Notebook: a two-helix minibinder against a YqeY-like protein

The target is a YqeY-like protein from Alphaproteobacteria, possibly one domain of it. The binder is a 90-residue minibinder.

Target sequence: MLREEINVRLKEALKAKESRRVSTLRLVLAAIKDREIKARGDGSQSVVTDDEILHLLETMVRQRDEAIILYEKGNRPELASQEKEEKKIIQEFMPQQLGDEDIESAVIDAISSIGATSLKDMGSVMAKLRENYSGQMDFSKAGQLAKDRLS
Starting binder sequence: DERRRRRRKQQIEQEIIFPAIEIAEIRRQRRQAAIQEQQARAARASSGSGKGRGELRRKIRRLEKQMEKIDQQEEKLQARLDKLEEKLDQ

Structure prediction before any mutation:
């Protein structure tokens, strides 16, 4: 479960004395705890689901993106760098959007897996990609790469 | 001795909760101050030699000092949490 994974990573960061990672993971766990306390006060269930944790993480990333923009505009690159590091740590627990190289690898793997040989197989390739990478991939890019390879 | 160790561990775990939540709150305050600072800097840059530039400069300075104070407060809270978690491993 995501909370337990975050707790394990905090313990590892403490042993490795990675102070920025420790600080960031404490913020994440504090946000989860704060949500639990508010849910308890409203009479709701106190258990925070993995989906709710992902929404907390998305909010934390967005806040850091906004701060990065502001710090760079204000010529405070040291503060922007600090926020970028925290953002990267938080994103380790989120579904990662695939970069261009990873999209290409996924397309190649899907083609090989299906045994696709021509544009007739495009539908099967894209269905496989959507099944395996829903929400994690730019399927317009994937489609173009698949089309190029199958032509 | 095992019962006594378990009670001490439970007490330490409760002592961790409030500082962790306080860190999250003061980090929120710090981020809000940074937003206000950048807004003040943008307003000062667009005002030329107009009225209020001195007030904007003083506001920017005040917000910078506020963020420095929050950073010092966070450092103390993080050090406190480091010590508490070190005790849990003993």
């Amino acid at each position: 479960m995501l909370r337990e994974e975050i707790n394990v990573r905090l313990k590892e960061a403490l042993k490795a004395k990675e102070s920025r990672r420790v600080s960031t993971l404490r913020l994440v766990l504090a946000a989860i705890k704060d949500r639990e306390i508010k849910a308890r006060g409203d009479g709701s269930q106190s258990v925070v689901t993995d989906d709710e944790i992902l929404h907390l993480l998305e909010t934390m990333v967005r806040q850091r993106d906004e701060a990065i923009i502001l710090y760079e505009k204000g010529n405070r690159p040291e503060l922007a760098s600090q926020e970028k590091e925290e953002k990267k740590i938080i994103q380790e627990f989120m579904p990662q959007q695939l970069g261009d190289e990873d999209i290409e690898s996924a397309v190649i793997d899907a083609i090989s897996s299906i045994g696709a040989t021509s544009l007739k197989d495009m539908g099967s390739v894209m269905a496989k990609l959507r099944e395996n990478y829903s929400g994690q991939m730019d399927f317009s890019k994937a489609g173009q790469l698949a089309k190029d390879r199958l032509s | 001795d095992e019962r006594r160790r378990r009670r001490r561990k439970q007490q330490i775990e409760q002592e961790i909760i409030f500082p962790a939540i306080e860190i999250a709150e003061i980090r929120r305050q710090r981020r809000q101050a940074a937003i206000q600072e950048q807004q003040a800097r943008a307003a000062r840059a667009s005002s030329g030699s107009g009225k209020g530039r001195g007030e904007l400069r003083r506001k920017i300075r005040r917000l910078e000092k506020q963020m420095e104070k929050i950073d010092q407060q966070e450092e103390k809270l993080q050090a406190r949490l480091d010590k508490l978690e070190e005790k849990l491993d003993q």

Structures and binding outcomes alike are computed here, and however plausible they look, none has been measured.

The site on the target is mostly helical. Leu14, Leu27, Ala30, Ala31, Ile37, Ala67 and Leu70 give it a greasy character, Tyr71 adds an aromatic ring, and charge surrounds them: Arg20, Arg26, Lys33, Arg64 and Arg76 are basic, while Asp34, Glu83 and Glu86 are acidic. The starting binder meets this surface with two helices. On helix 1, Ile17 lies against target Lys33, Arg27 and Arg31 pair with target Glu86 and Glu83, and Ala34, Ile35 and Gln38 cover Tyr71 and Leu70. On helix 2, Glu74 and Gln78 hydrogen-bond to target Ser23, and Asp82 and Glu85 form salt bridges with target Arg26. Each design below is compared with the running best at that point.

Design 1 is I35A, on helix 1 of the binder. Once I35A is introduced, the binder is predicted to become a tighter binder, so this design is the new running best. Ile35 lies against target Leu70; Ala35 only grazes it. The direct contact therefore shrinks, while binder Ile23, further up the same helix, now rests on target Leu27. A plausible reading is that the smaller side chain lets the helix settle better, with the gain appearing away from the replaced residue.

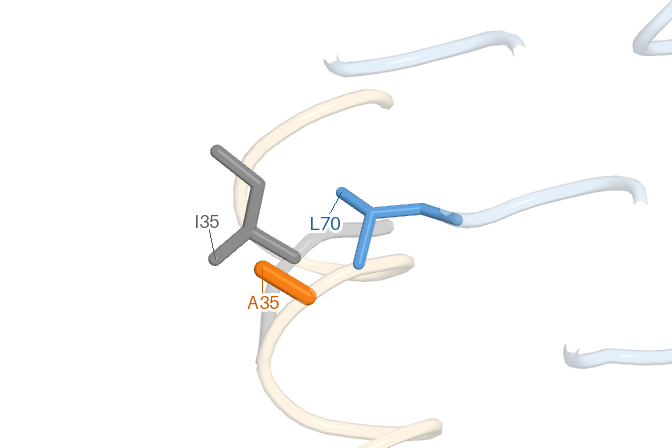
Close-up of I35A on the binder, with the old side chain in gray, the new one in orange and target Leu70 in blue. In every panel, a dashed line is a polar contact in that particular model; the text follows the consensus of the predictions, so the two can differ.

Design 2 is E64M, on helix 2 of the binder. Should E64M be adopted, the target is expected to be held more weakly, and the running best stays as it is. Neither Glu64 nor Met64 keeps a steady contact with the target. The replacement removes a negative charge and adds a flexible, greasy side chain, but the contacts do not explain why that costs anything.

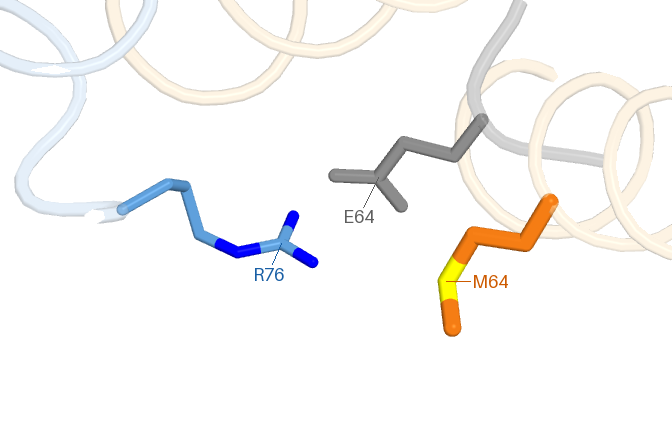
Close-up of E64M on the binder, with target Arg76 drawn.

Design 3 is A79E, also on helix 2. According to the structural model, A79E leaves binding to the target about unaffected, and it is not carried forward. Ala79 has no steady target contact, and the longer, charged Glu79 finds none either. The likely reason is simply that this position faces away from the interface, where a change of size and charge has little to act on.

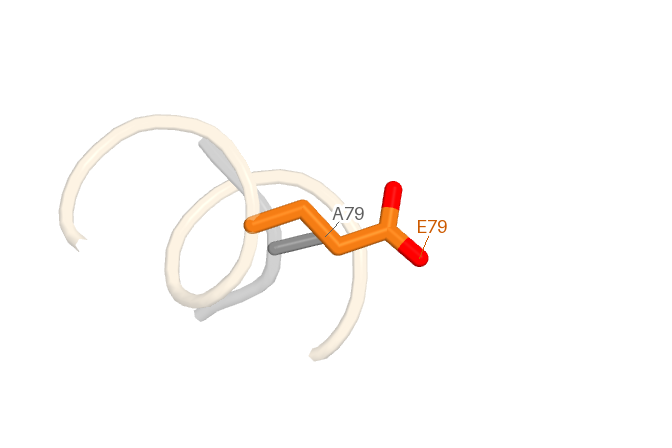
Close-up of A79E on the binder, with no target residue near enough to be drawn.

Design 4 is E74H, on helix 2. For binding to the target, E74H is predicted to be strongly detrimental, and the running best is kept. Glu74 makes only a slight contact with target Ser23 at this stage, and His74 makes no steady one. The larger change is that the whole binder adopts a different pose. Histidine lacks the full negative charge of glutamate, which may matter beside so basic a surface, though the lost contact alone is too small to account for the size of the effect.

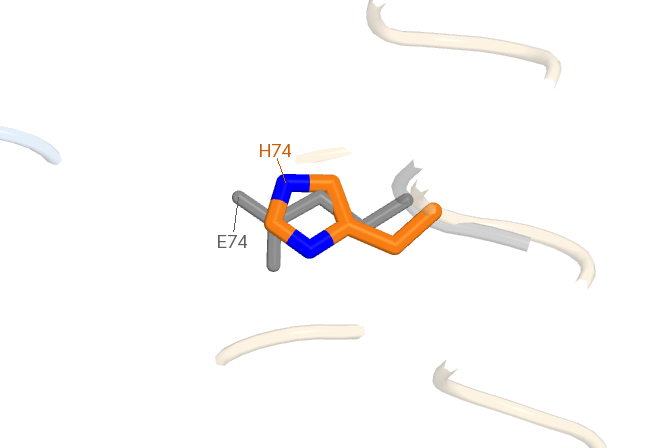
Close-up of E74H, with the old binder laid onto the new pose and no target residue near enough to be drawn.

Design 5 is D82E, on helix 2. Once D82E is introduced, the binder is predicted to become a weaker binder, and the replacement is dropped. Asp82 forms a salt bridge with target Arg26; Glu82 has no steady contact. The pose shifts, and helix 1 loses the contacts of Ala34 with Tyr71, Glu37 with Arg76 and Gln38 with Leu70. Both residues are acidic, so charge cannot be the difference. The extra length of glutamate is probably what fits poorly here.

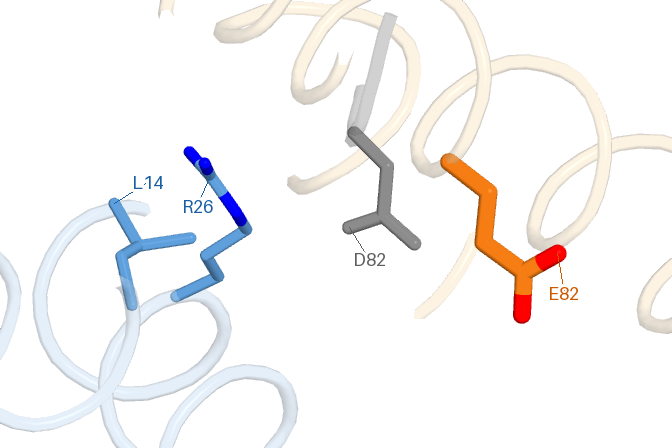
Close-up of D82E on the binder, with target Leu14 and Arg26 drawn.

Design 6 is I17F, near the start of the helix 1 interface. Should I17F be adopted, the target is predicted to be held more tightly, and this design becomes the running best. Ile17 touches only target Lys33, whereas Phe17 covers Lys33, Asp34 and Ile37. Nearby, binder Ile21 gains Ala30 and Asp34, and Arg27 gains a hydrogen bond to Ser23. Arg27 gives up its packing on Leu27, and Gln38 its contact with Leu70. The larger, aromatic side chain probably helps by covering more of the target helix.

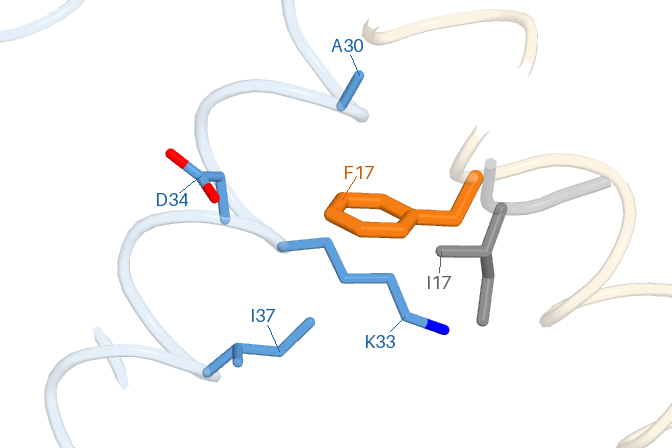
Close-up of I17F on the binder, with target Ala30, Lys33, Asp34 and Ile37 drawn.

Design 7 is E37I, towards the end of the helix 1 interface. According to the structural model, E37I leaves binding to the target roughly unaffected, and the running best does not change. Glu37 forms a salt bridge with target Arg76, in a loop, and Ile37 replaces it with no steady contact. Binder Phe17 picks up target Ala30 in the same model. The lost charge pair seems to contribute little, perhaps because it is exposed to water.

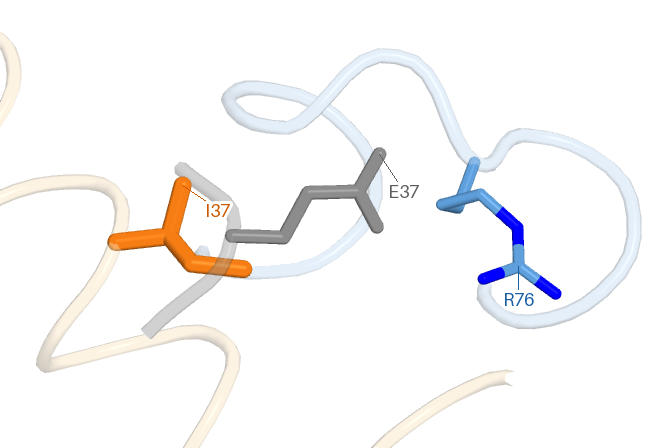
Close-up of E37I on the binder, with target Arg76 drawn.

Design 8 is I21L, on helix 1. For binding to the target, I21L is predicted to be about neutral, and Ile21 is retained. Both side chains lie against target Ala30 and Asp34, and Phe17 again gains contact with Ala30. Isoleucine and leucine are equal in size and similarly greasy, so the likely explanation is that either one fills this place.

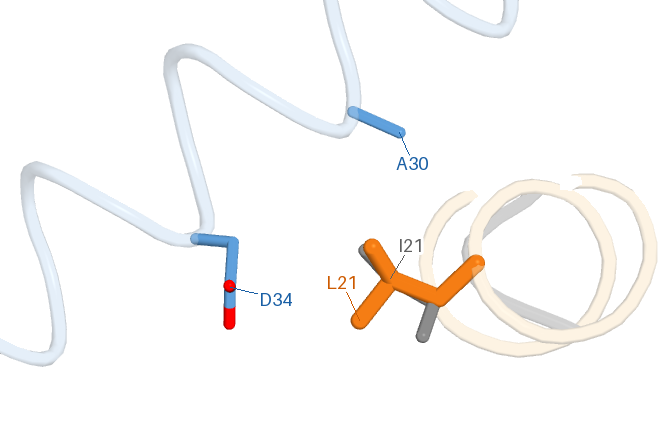
Close-up of I21L on the binder, with target Ala30 and Asp34 drawn.

Design 9 is Q78L, on helix 2. Once Q78L is introduced, the binder is predicted to become a tighter binder, and it is the new running best. Gln78 hydrogen-bonds to target Ser23 and Arg26; Leu78 gives up both bonds and only brushes Ser23. Contacts rearrange elsewhere: binder Glu13 forms a salt bridge with Arg26, Ile16 rests on Arg26 and Phe17 reaches Ala30, while Arg27 loses Ser23, Glu37 loses Arg76 and Leu81 loses Arg26. One inference is that a greasy residue spares the cost of stripping water from a polar one, with Glu13 taking up Arg26 instead.

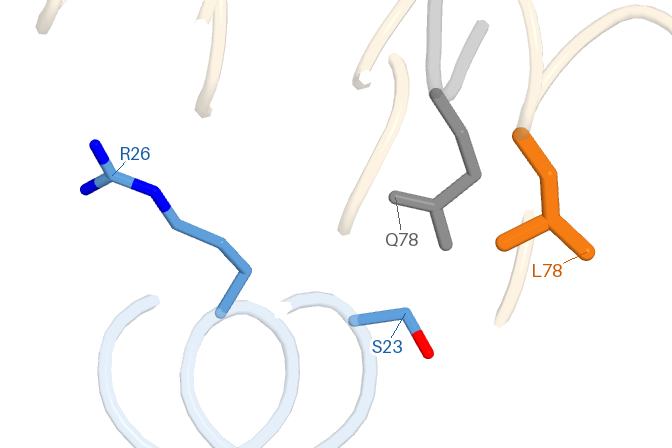
Close-up of Q78L on the binder, with target Ser23 and Arg26 drawn.

Design 10 is I23N, in the middle of helix 1. Should I23N be adopted, the target is expected to be held far more weakly, and the replacement is rejected. Ile23 lies on target Leu27. With Asn23 the model no longer settles on a reliable placement for the binder, so no new contacts can be read. Setting a polar amide against a greasy leucine is the probable fault.

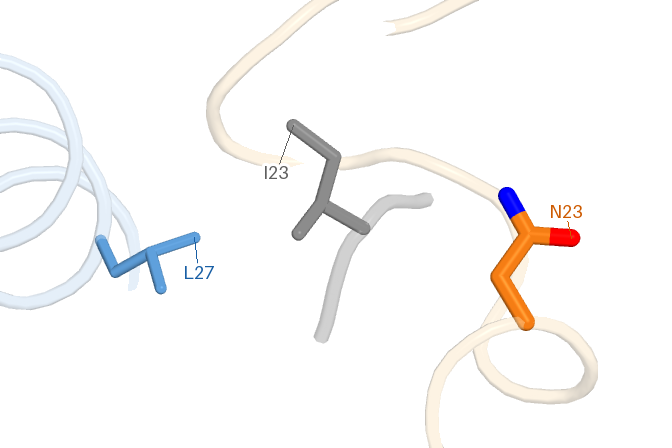
Close-up of I23N, with the variant laid onto the earlier pose and target Leu27 drawn.

Design 11 is L78G, which revisits helix 2 at the position of design 9. According to the structural model, L78G decreases binding to the target, and Leu78 stays. Leu78 has only a light touch on target Ser23, and Gly78 has none. Also lost are the salt bridge from Glu13 to Arg26, the hydrogen bond from Glu74 to Gln82 and the contact of Glu85 with Val22. Glycine has no side chain and loosens helices, so the damage probably comes through the binder's own shape more than through Ser23.

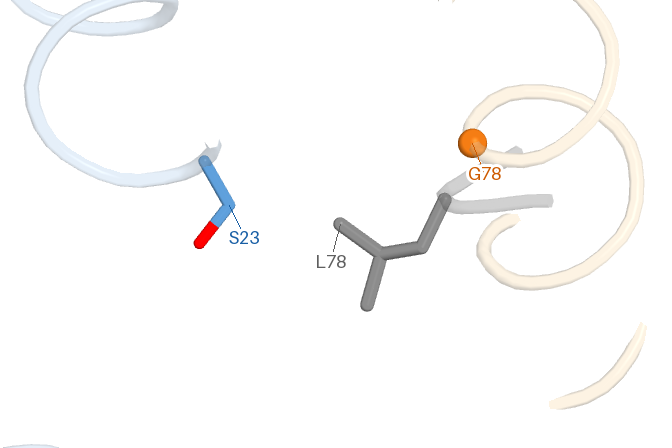
Close-up of L78G on the binder, with target Ser23 drawn.

Design 12 is E74M, a second replacement at position 74 of helix 2. For binding to the target, E74M is predicted to be strongly detrimental, and Glu74 is kept. In the running best, Glu74 hydrogen-bonds to target Gln82; Met74 has no steady contact. Arg27 and Arg30 both gain salt bridges with target Glu83, while Arg31 loses its own. Methionine is uncharged and a poor hydrogen-bonding partner, which probably explains part of the predicted loss, and histidine, also without glutamate's full charge, fares badly here too.

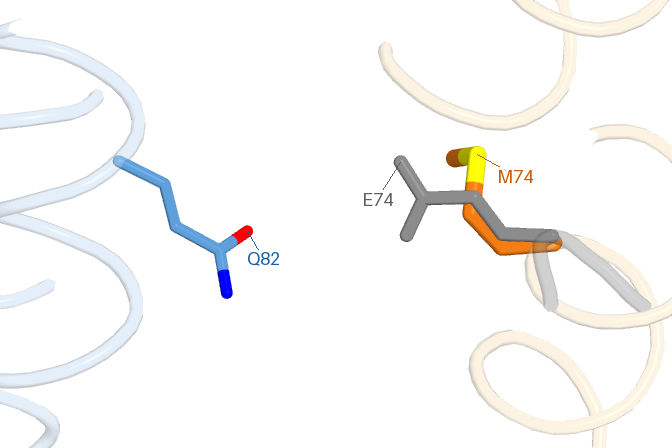
Close-up of E74M on the binder, with target Gln82 drawn.

Design 13 is R27Q, on helix 1. Once R27Q is introduced, the binder is predicted to become neither clearly tighter nor clearly weaker, and Arg27 remains. Arg27 forms a salt bridge with target Glu86 but also sits near the like charges of Arg20 and Arg64. Gln27 makes only light contacts, with Leu27, Arg64, Tyr71, Gln82 and Glu86, while Leu81 gains Ser23 and Arg26. Losing the attraction and losing the repulsion may roughly cancel.

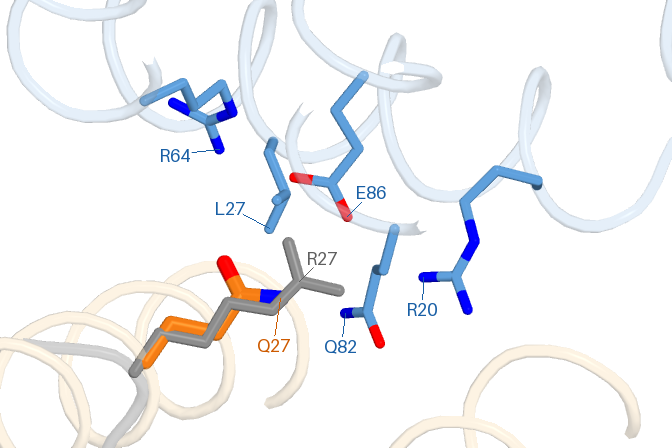
Close-up of R27Q on the binder, with target Arg20, Leu27, Arg64, Gln82 and Glu86 drawn.

Design 14 is A24H, on helix 1. Should A24H be adopted, the target is expected to be held far more weakly, and the running best stands. Ala24 lightly touches target Leu27. With His24 the model gives no trustworthy placement, so its contacts cannot be described. A bulky, polar ring is probably ill suited to a place beside Leu27.

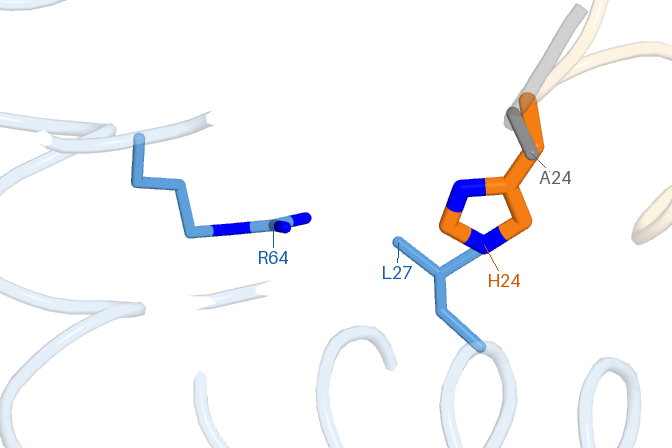
Close-up of A24H, with the variant laid onto the earlier pose and target Leu27 and Arg64 drawn.

Design 15 is L81M, on helix 2. According to the structural model, L81M leaves binding to the target about unaffected, and Leu81 is kept. Leu81 has no steady contact in the running best, whereas Met81 lies against target Arg26. The two side chains are similar in size and greasiness, and the added contact seems to be worth little.

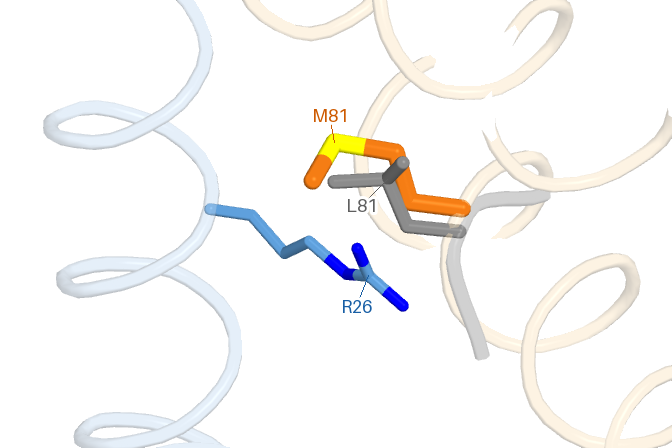
Close-up of L81M on the binder, with target Arg26 drawn.

Design 16 is A24I + E85D, one replacement on each helix. For binding to the target, A24I + E85D is predicted to be beneficial, and the pair becomes the running best. Ala24 only grazes target Leu27, while Ile24 lies firmly on it. Glu85 touches Leu14, Val22 and Arg26; the shorter Asp85 gives up Val22 but keeps Leu14 and the salt bridge with Arg26. Added greasy contact at Leu27 is a likely contributor, but the two replacements are not tested apart, so neither can be credited alone.

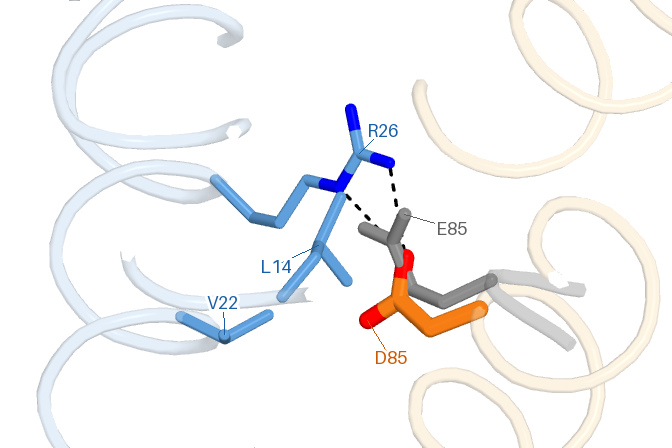
Close-up of E85D on the binder, with target Leu14, Val22 and Arg26 drawn.

Design 16 is the overall best. It carries I17F, A24I, I35A, Q78L and E85D, and is predicted to bind far more tightly than the starting binder.

Final binder sequence: DERRRRRRKQQIEQEIFFPAIEIIEIRRQRRQAAAQEQQARAARASSGSGKGRGELRRKIRRLEKQMEKIDQQEEKLLARLDKLDEKLDQ

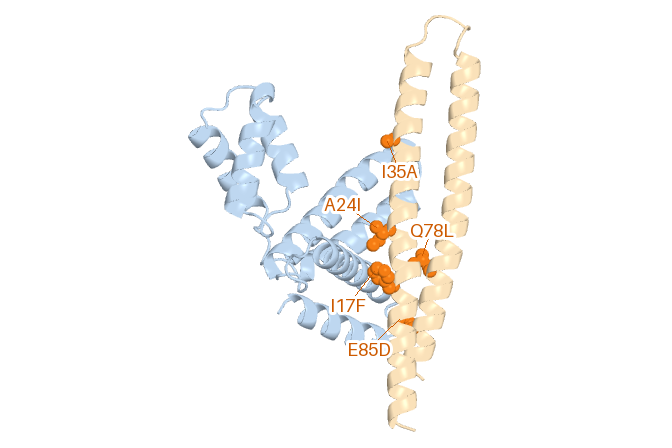
The whole final complex, target in pale blue and binder in pale orange, with the side chains that differ from the start shown as orange spheres.

What this target wants, as far as the predictions go, is a greasy stripe along helix 1 with charges placed around it. Position 17 favors a large aromatic residue over isoleucine, to cover Ala30, Lys33, Asp34 and Ile37. Position 21 accepts isoleucine or leucine. Position 23 should stay greasy against Leu27, since asparagine is strongly disfavored. Position 24 does poorly with histidine; isoleucine looks promising, but was seen only together with E85D. At position 35, beside Leu70, small alanine is preferred to isoleucine, so more bulk is not always better.

On helix 2, the predictions favor keeping Glu74, as both histidine and methionine cost a great deal. Position 78 prefers leucine to glutamine or glycine, even though leucine hardly touches the target. Arg26 invites acidic partners, but their length matters: at position 82 aspartate is preferred to glutamate, while at 85 aspartate keeps the salt bridge in a pair whose shares are unknown. On helix 1, Arg27 and Glu37 form charge pairs that can be lost at little predicted cost. Position 79 tolerates a change from alanine to glutamate, and 81 accepts leucine or methionine. Glu64 is best left alone, for reasons the contacts do not reveal. The main things to avoid are polar side chains at positions 23 and 24 beside Leu27, glycine at position 78, and the assumption that every added contact improves the predicted binding.